Fitting a nanobody to an ABM domain-containing protein

A glycine lies in a helix on the surface of our target, an ABM domain-containing protein. With no side chain, it leaves the backbone open to a close approach. From this helix, the site runs through a short loop into a strand.

Target sequence: MIAVSARVLLASPQDTERFCELAVGLIEPTRQEPGCTLYAMARDIADDCVVWISEEWDSNAHLDAHLRTDHIAQFLGELANVNIVSMEDKKYEVSSVGHVEMPPATNA

Starting nanobody sequence: QVQLVESGGGLVQAGGSLRLSCAASGRTSSILEMGWFRQAPGKEREFVAVVNMYIPDTDYAHSVKGRFTISRDNAKNTVYLQMNSLKPEDTAVYYCAVQALPGKPGEFNYWGQGTQVTVSS

Predicted structure:
């Protein structure tokens, strides 16, 4: 399984709104792609110029196919009109997936 | 980091044609638009043509519209400038340039070293 985390820093709240307007069109088509188990974008609650992207794919081949889709190409072409300060992504090769176990409450 | 190498410049007679090439290397997946600029001696660098690498959008300076055609070959990370009906006023150093992510719209953040085009009468 492949996980991807990306952080997009926009130059202004206005650029953030424009990015989001373009990006919303990716969500449903991407979620319908083979091997997509998670595709979500979220605004950073502490910085109105930051958007996070969270993705999970069955394999690198599925992710590569996603990056070659028409909806990704259309989106990338339109980003020429958005002022983006930085884009940073990380890809994780995941060996296991499980639930977070909360520790017992501490009675001091 | 994106590196750009222009080729195809040279000496040509007025009315002739020339084809410039620009090959991109390095982090080419970040490139959104590629274009051409030119600078004649003693003049400011001026826009010539640009193509979007993902959607079928192009733009041209008024002075070259109808005579020059920009095209792309994404498999080779290369753009071409077909220059027809060349005039002595087209004489300049031609620079390839890219707008790459991250960046500001309309700003070209990587440049080639240029190729000389000389049009003789």
């Amino acid at each position: 399984m492949i996980a991807v985390s990306a952080r997009v820093l926009l130059a202004s709240p206005q650029d953030t709104e424009r990015f989001c307007e373009l990006a919303v069109g990716l969500i449903e088509p991407t979620r319908q792609e083979p091997g997509c188990t998670l595709y979500a974008m979220a605004r950073d609650i502490a910085d109105d110029c930051v958007v996070w992207i969270s993705e999970e794919w069955d394999s690198n081949a599925h992710l590569d196919a996603h990056l070659r889709t028409d909806h990704i190409a259309q989106f990338l072409g339109e980003l020429a009109n958005v002022n983006i300060v930085s884009m940073e992504d990380k890809k994780y090769e995941v060996s296991s997936v499980g639930h977070v176990e909360m520790p017992p409450a501490t009675n001091a | 980091q994106v590196q750009l190498v222009e080729s195809g410049g040279g000496l040509v007679q007025a009315g002739g044609s020339l084809r410039l090439s620009c090959a991109a290397s390095g982090r080419t997946s970040s490139i959104l638009e590629m274009g051409w600029f030119r600078q004649a001696p003693g003049k400011e660098r001026e826009f010539v043509a640009v193509v979007n690498m993902y959607i079928p959008d192009t733009d041209y300076a008024h002075s070259v519209k109808g005579r020059f055609t920009i095209s792309r070959d994404n498999a080779k990370n290369t753009v071409y400038l077909q220059m027809n009906s060349l005039k002595p006023e087209d004489t300049a150093v031609y620079y390839c340039a890219v707008q790459a992510l991250p960046g500001k719209p309309g700003e070209f953040n990587y440049w080639g070293q240029g190729t000389q085009v000389t049009v003789s009468s």

Nothing here has been tested at the bench: the structures and the effects on binding are all computed. Residues are numbered sequentially along each chain, not by an antibody scheme.

The starting binder uses all three of its binding loops, or CDRs. In CDR1, Leu32 and Glu33 meet target Ala80. In CDR2, Asn52, Tyr54 and Ile55 gather around the target's helical glycine, Gly77. CDR3 follows the target from Ala80 to Met87. Each round makes substitutions in the parent, the best design so far, and they carry forward only if the variant improves on it.

What does N52F+Y54S do in CDR2? Prediction: it is severely damaging. In the parent, Asn52 hydrogen-bonds to the backbone of target Gly77, while Tyr54 lies across Ala73, Leu76 and Gly77. Phenylalanine cannot make that bond and serine offers little surface, so either could be responsible. The variant cannot be placed reliably, leaving its contacts unknown.

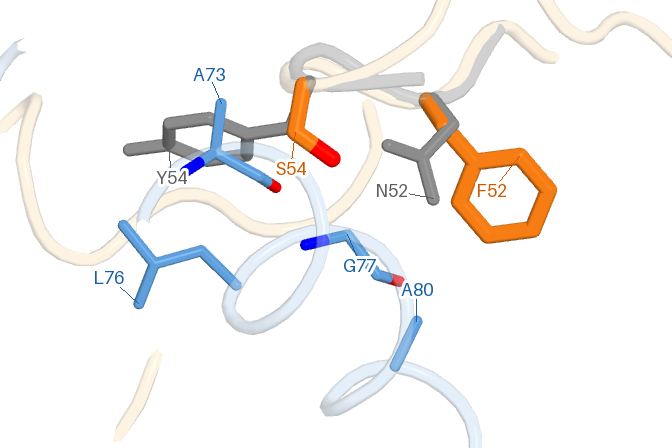
N52F+Y54S laid onto the parent's pose, with old side chains gray, new ones orange, and target Ala73, Leu76, Gly77 and Ala80 blue. Dashes in these pictures mark polar contacts in a single prediction; the text follows the consensus of the predictions, so the two can differ.

How does Y54N+G103N fare? Prediction: this pair is also highly damaging. It removes the CDR2 ring and adds a side chain in CDR3, where the binder's Gly103 bonds backbone to backbone with target Ile84. No dependable arrangement emerges, and the two effects cannot be separated.

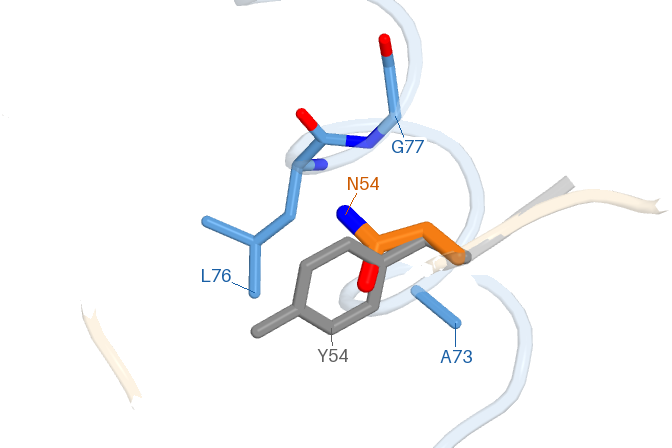
Y54N on the parent's pose, beside target Ala73, Leu76 and Gly77.

What about K104R+P105A in CDR3? Prediction: the pair is advantageous and gives us a new parent. Lys104 rests against target Asn83, which arginine only grazes. Pro105 contacts the target from Ala80 to Asn83, whereas alanine packs against Asn81 and Val82 and hydrogen-bonds to Asn83 through its backbone. Unlike proline, alanine has a backbone NH to donate, which may explain the gain, though neither substitution is tested alone.

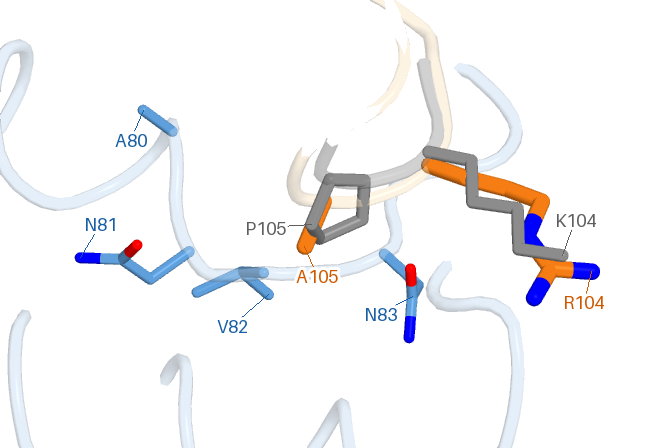
K104R+P105A beside target Ala80, Asn81, Val82 and Asn83.

What happens with Y54L? Prediction: the substitution is very damaging. Leucine still meets target Leu76 and Gly77 but loses Ala73. Elsewhere, binder Gly106 gains a backbone bond to Ala80, and Leu101 leaves target Ile84. Hydrophobicity alone seems insufficient at position 54: a long, flat ring probably covers the helix better than a branched chain.

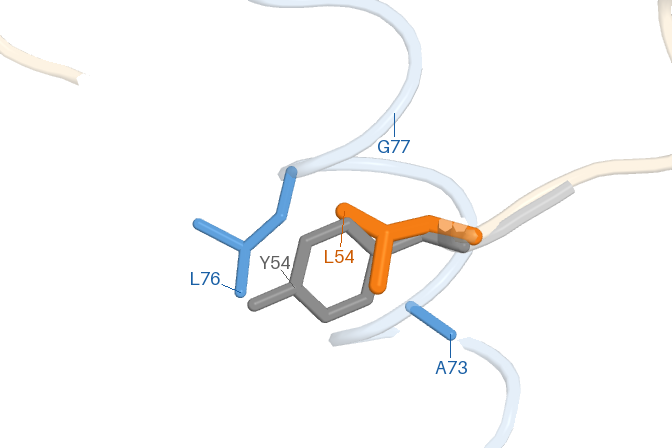
Y54L against target Ala73, Leu76 and Gly77.

How does A105H compare with the parent? Prediction: it is strongly damaging. Histidine keeps the backbone bond to target Asn83 and adds hydrogen bonds to Asn81 and the Ala80 backbone, while binder Arg104 settles against Asn83. However, position 105 loses target Val82, and Leu101 loses Ile84. Polar groups must shed water to bond at an interface, so the new bonds may not repay the lost packing.

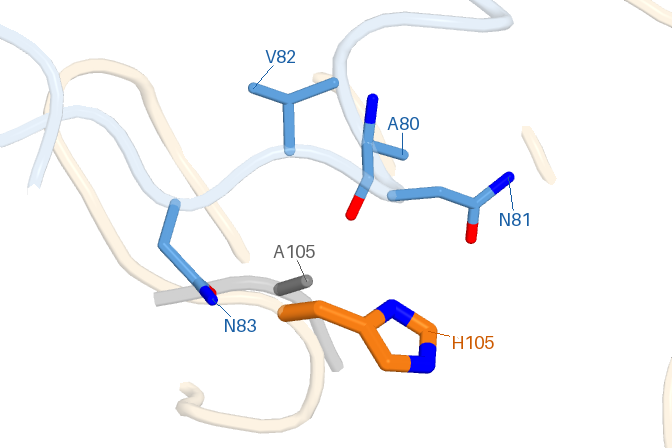
A105H near target Ala80, Asn81, Val82 and Asn83.

What follows from N52D+I55T in CDR2? Prediction: a heavily damaging result. Asn52's bond to target Gly77 and Ile55's packing against Gln74 and Gly77 disappear, and neither replacement holds a lasting contact. Other contacts shift too, including a new salt bridge from binder Arg27 to target Asp89. Aspartate lacks asparagine's amide donor, a plausible cause, though the smaller, more polar threonine may contribute.

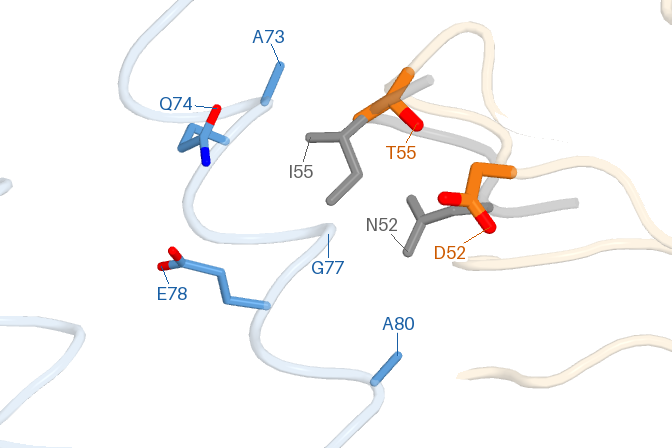
N52D+I55T with target Ala73, Gln74, Gly77, Glu78 and Ala80.

And N52Y alone? Prediction: this is severely damaging. The small amide that bonds to target Gly77 becomes a bulky ring, and the binder has no trustworthy placement. Since Tyr54 is intact this time, position 52 appears to matter independently, perhaps because space beside the helix is tight.

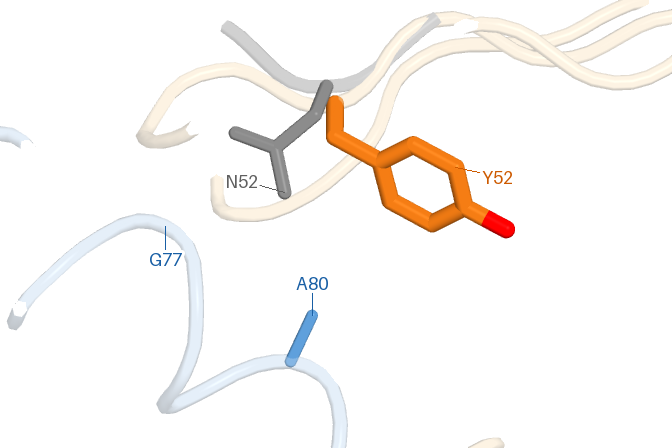
N52Y overlaid on the parent's pose, near target Gly77 and Ala80.

What does G103S do in CDR3? Prediction: it is advantageous, so serine carries forward. The backbone bond to target Ile84 remains, binder Gly106 gains one to Ala80, and Leu101 loses contact with Ile84. The serine side chain has no evident new partner. Being less flexible than glycine, it may steady the loop in a useful shape.

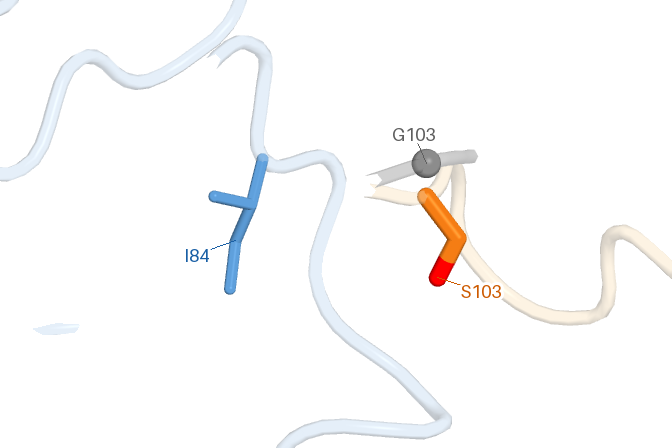
G103S beside target Ile84.

How about L32M+R104K? Prediction: the combination is damaging. In CDR1, Leu32 touches target Leu79 and Ala80, while methionine keeps only Ala80. Lysine at 104, like arginine, merely skims the target loop, and binder Leu101 gains packing against Leu79 and Ile84. These mixed changes do not clearly explain the decline.

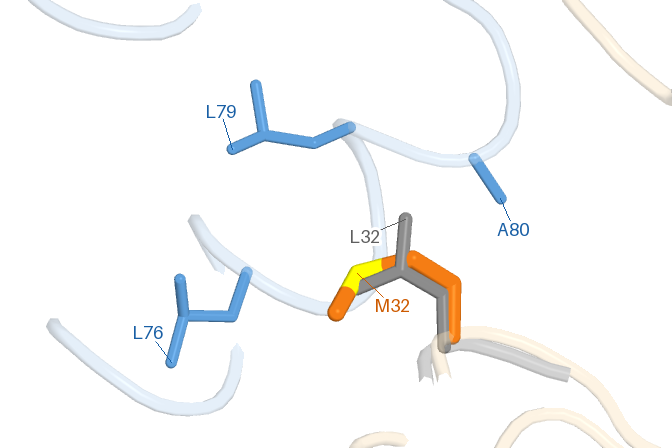
L32M near target Leu76, Leu79 and Ala80.

Where does I55V+R104P lead? Prediction: it too is damaging. Valine, a carbon smaller than isoleucine, retains target Gln74 but no longer reaches Gly77. Position 104 stays at the fringe of the interface. The cost could lie in thinner coverage of the helix or in proline's constraint on the CDR3 backbone.

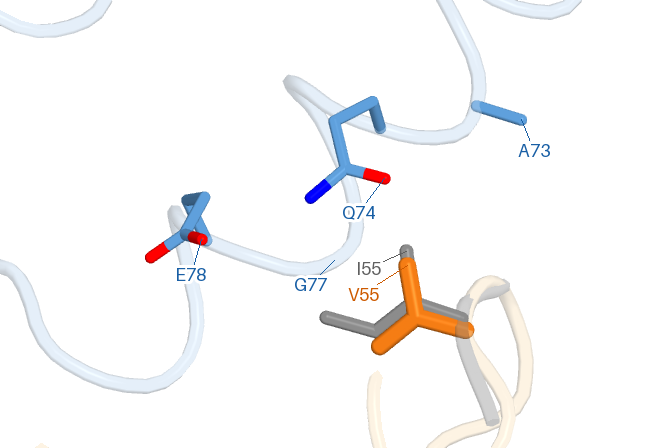
I55V against target Ala73, Gln74, Gly77 and Glu78.

What comes of L32V+E33R in CDR1? Prediction: together they are advantageous, and both enter the parent. Valine keeps target Ala80 and gives up Leu79, which binder Leu101 now contacts. Arginine packs against Ala80 just as glutamate does. The charge reversal creates no salt bridge, so whether charge or repacking helps remains open.

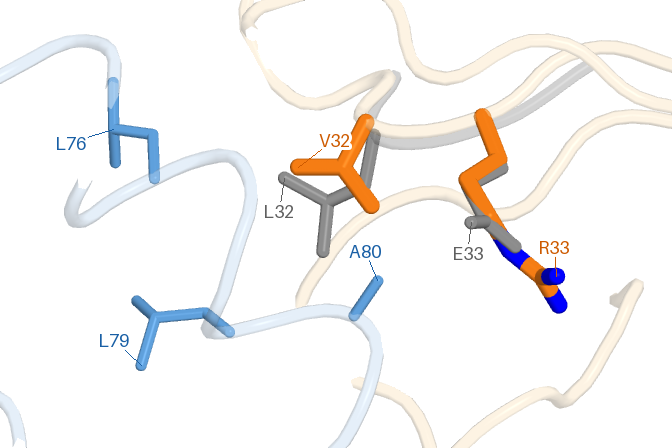
L32V+E33R with target Leu76, Leu79 and Ala80.

What is the effect of R33T+L101P? Prediction: it is highly damaging. Threonine only brushes target Ala80, and proline gives up Leu101's packing against Leu79 and Met87. Binder Ile55 also slips off Gly77. Both replacements have less reach, and proline may additionally bend CDR3 away from this hydrophobic patch.

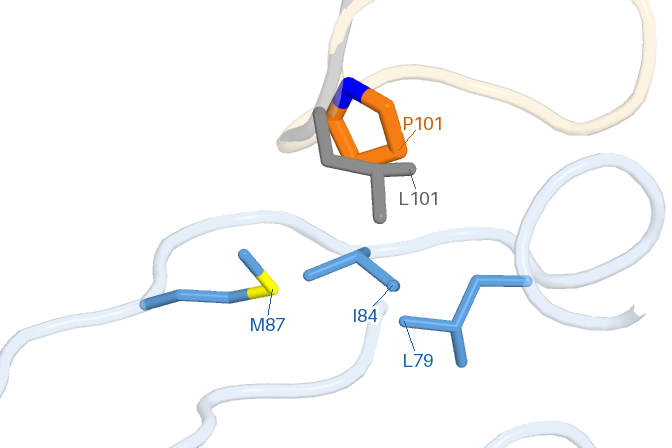
L101P near target Leu79, Ile84 and Met87.

How does the binder respond to Y54M+S103I? Prediction: the pair is severely damaging, with no reliable bound structure. Flexible methionine replaces the ring over target Gly77, and branched isoleucine arrives where the binder's backbone meets Ile84. Poorer helix coverage and crowding of the loop are both possible.

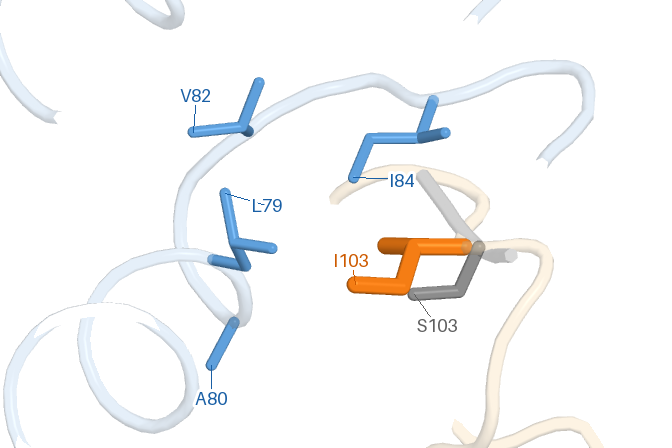
S103I on the parent's pose, among target Leu79, Ala80, Val82 and Ile84.

What about Y54V+S103A at the same positions? Prediction: again, strongly damaging. Alanine preserves the backbone bond to target Ile84. Valine reaches only Gly77, losing Ala73 and Leu76, and binder Asn52 stops packing against Gly77. Together with the Y54L round, this suggests that the missing ring is the main cost.

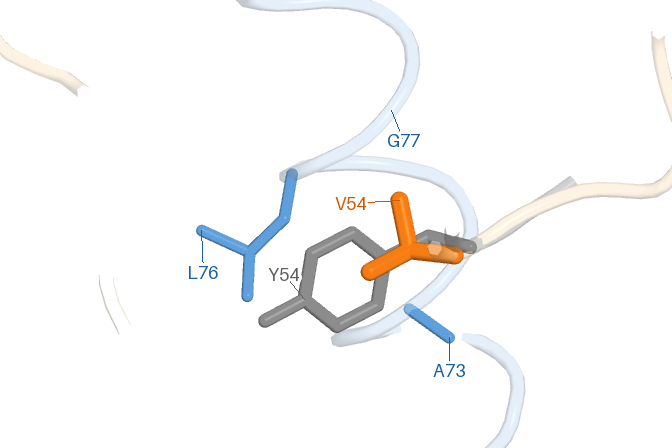
Y54V against target Ala73, Leu76 and Gly77.

How does S103V+G106D turn out in CDR3? Prediction: these substitutions are damaging. Valine keeps the bond to target Ile84, but aspartate loses Gly106's backbone bond to Ala80. Binder Ala105 also leaves Val82, although Arg33 gains a hydrogen bond to target Asn81. Glycine may permit a close approach that aspartate cannot manage, though valine's share is unknown.

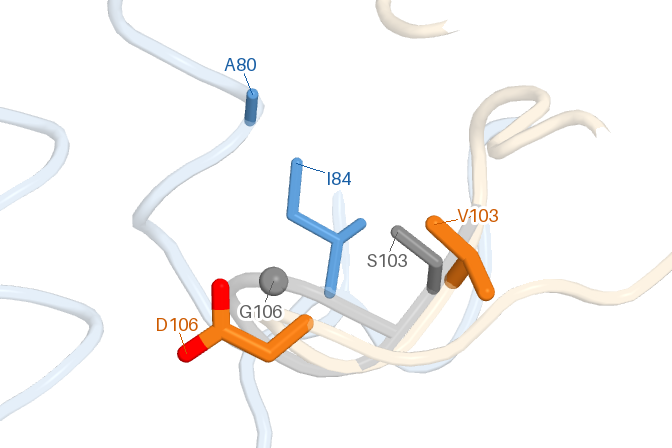
S103V+G106D beside target Ala80 and Ile84.

What if the pair is S103V+A105L? Prediction: the effect is very damaging. This time position 103 loses its bond to target Ile84. Leucine keeps the backbone bond to Asn83 but packs against Asn81 and Asn83 instead of Asn81 and Val82. Binder Gln99 and Gly106 lose their bonds to Ala80, while Arg33 gains bonds to Ala80 and Asn81. The added bulk probably displaces CDR3.

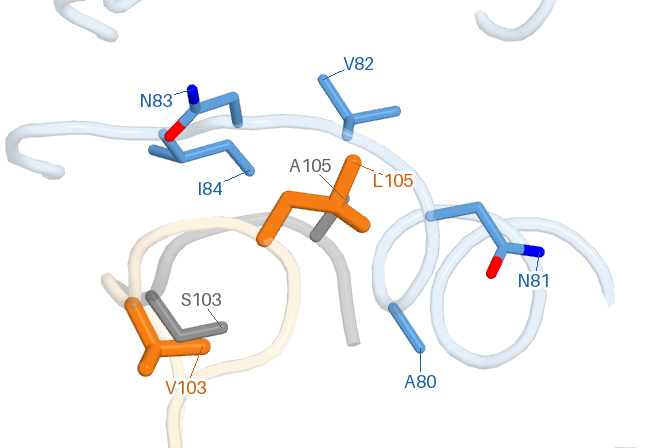
S103V+A105L along the target from Ala80 to Ile84.

What does S103R+R104T bring? Prediction: a severely damaging change. Arg103 retains the Ile84 bond and adds hydrogen bonds to the target backbone at Leu79, Ala80 and Val82, while Thr104 remains peripheral. Yet binder Gln99 loses Ala80 entirely, and Ala105 loses Val82. The long arginine seems to win its contacts at its neighbors' expense.

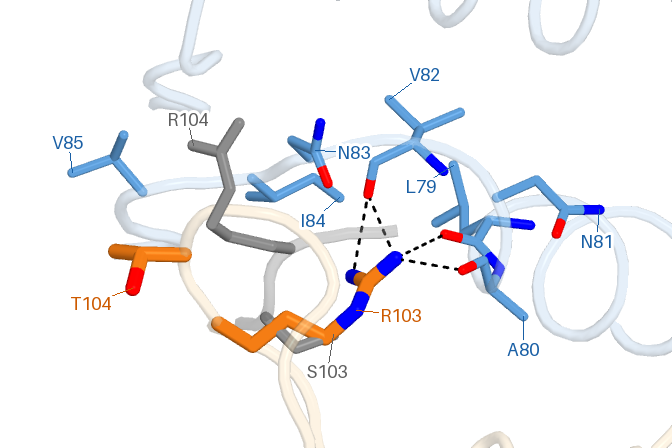
S103R+R104T along the target from Leu79 to Val85.

How does I55G+R104P perform? Prediction: it is damaging. Glycine abandons Ile55's contacts with target Gln74 and Gly77, and binder Asn52 loses its packing against Gly77. Proline, like arginine, hardly meets the target. Reduced helix coverage fits this and the I55V+R104P round, but so does a cost from their shared proline.

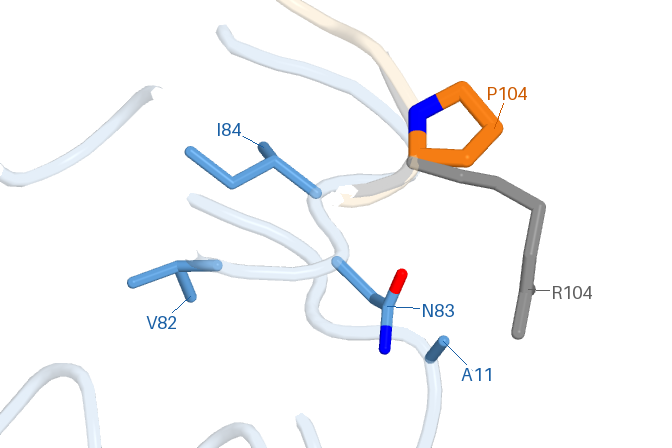
R104P near target Ala11, Val82, Asn83 and Ile84.

What happens with V32I+L101K? Prediction: the pair is highly damaging. In the parent, Val32 touches target Ala80, and Leu101 sits against Leu79 and Met87. The variant's position is too uncertain to read contacts from. A charge facing that hydrophobic patch is a likely problem, although the larger residue at 32 cannot be excluded.

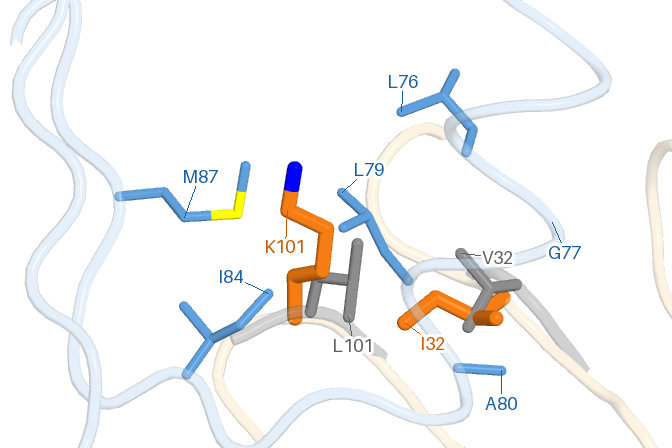
V32I+L101K on the parent's pose, near target Leu79, Ala80, Ile84 and Met87.

The best design overall carries L32V+E33R+G103S+K104R+P105A. It is predicted to be far better than the starting nanobody, and its interface is modelled with confidence.

Final sequence: QVQLVESGGGLVQAGGSLRLSCAASGRTSSIVRMGWFRQAPGKEREFVAVVNMYIPDTDYAHSVKGRFTISRDNAKNTVYLQMNSLKPEDTAVYYCAVQALPSRAGEFNYWGQGTQVTVSS

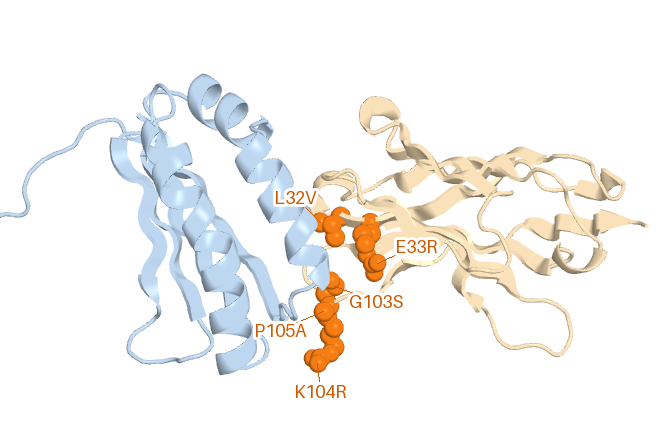
The final complex, with the target pale blue, the binder pale orange, and side chains that differ from the start as orange spheres.

So what does this target want? Around its Gly77, the predictions favor a small amide at binder position 52, tyrosine's broad ring at 54 and a hydrophobic isoleucine at 55. The case is firmest for 52 and 54, where single substitutions are very damaging. Beside target Ala80, they favor Val32 and Arg33 as a pair, and against Leu79 and Met87, a hydrophobic leucine at 101.

From the end of the helix into the strand, the favored CDR3 lies close to the target backbone: Gln99 and Gly106 bond to Ala80, Ser103 bonds to Ile84, and Pro102 covers Ile84 through Ser86. Small residues seem to suit binder positions 103, 105 and 106, with Ala105 offering its backbone to target Asn83 and Arg104 staying at the edge. The predictions argue against trimming the side chains that cover the helix, putting charge or proline at 101, and adding bulk at 52, 103 or 105, even when that bulk brings new hydrogen bonds.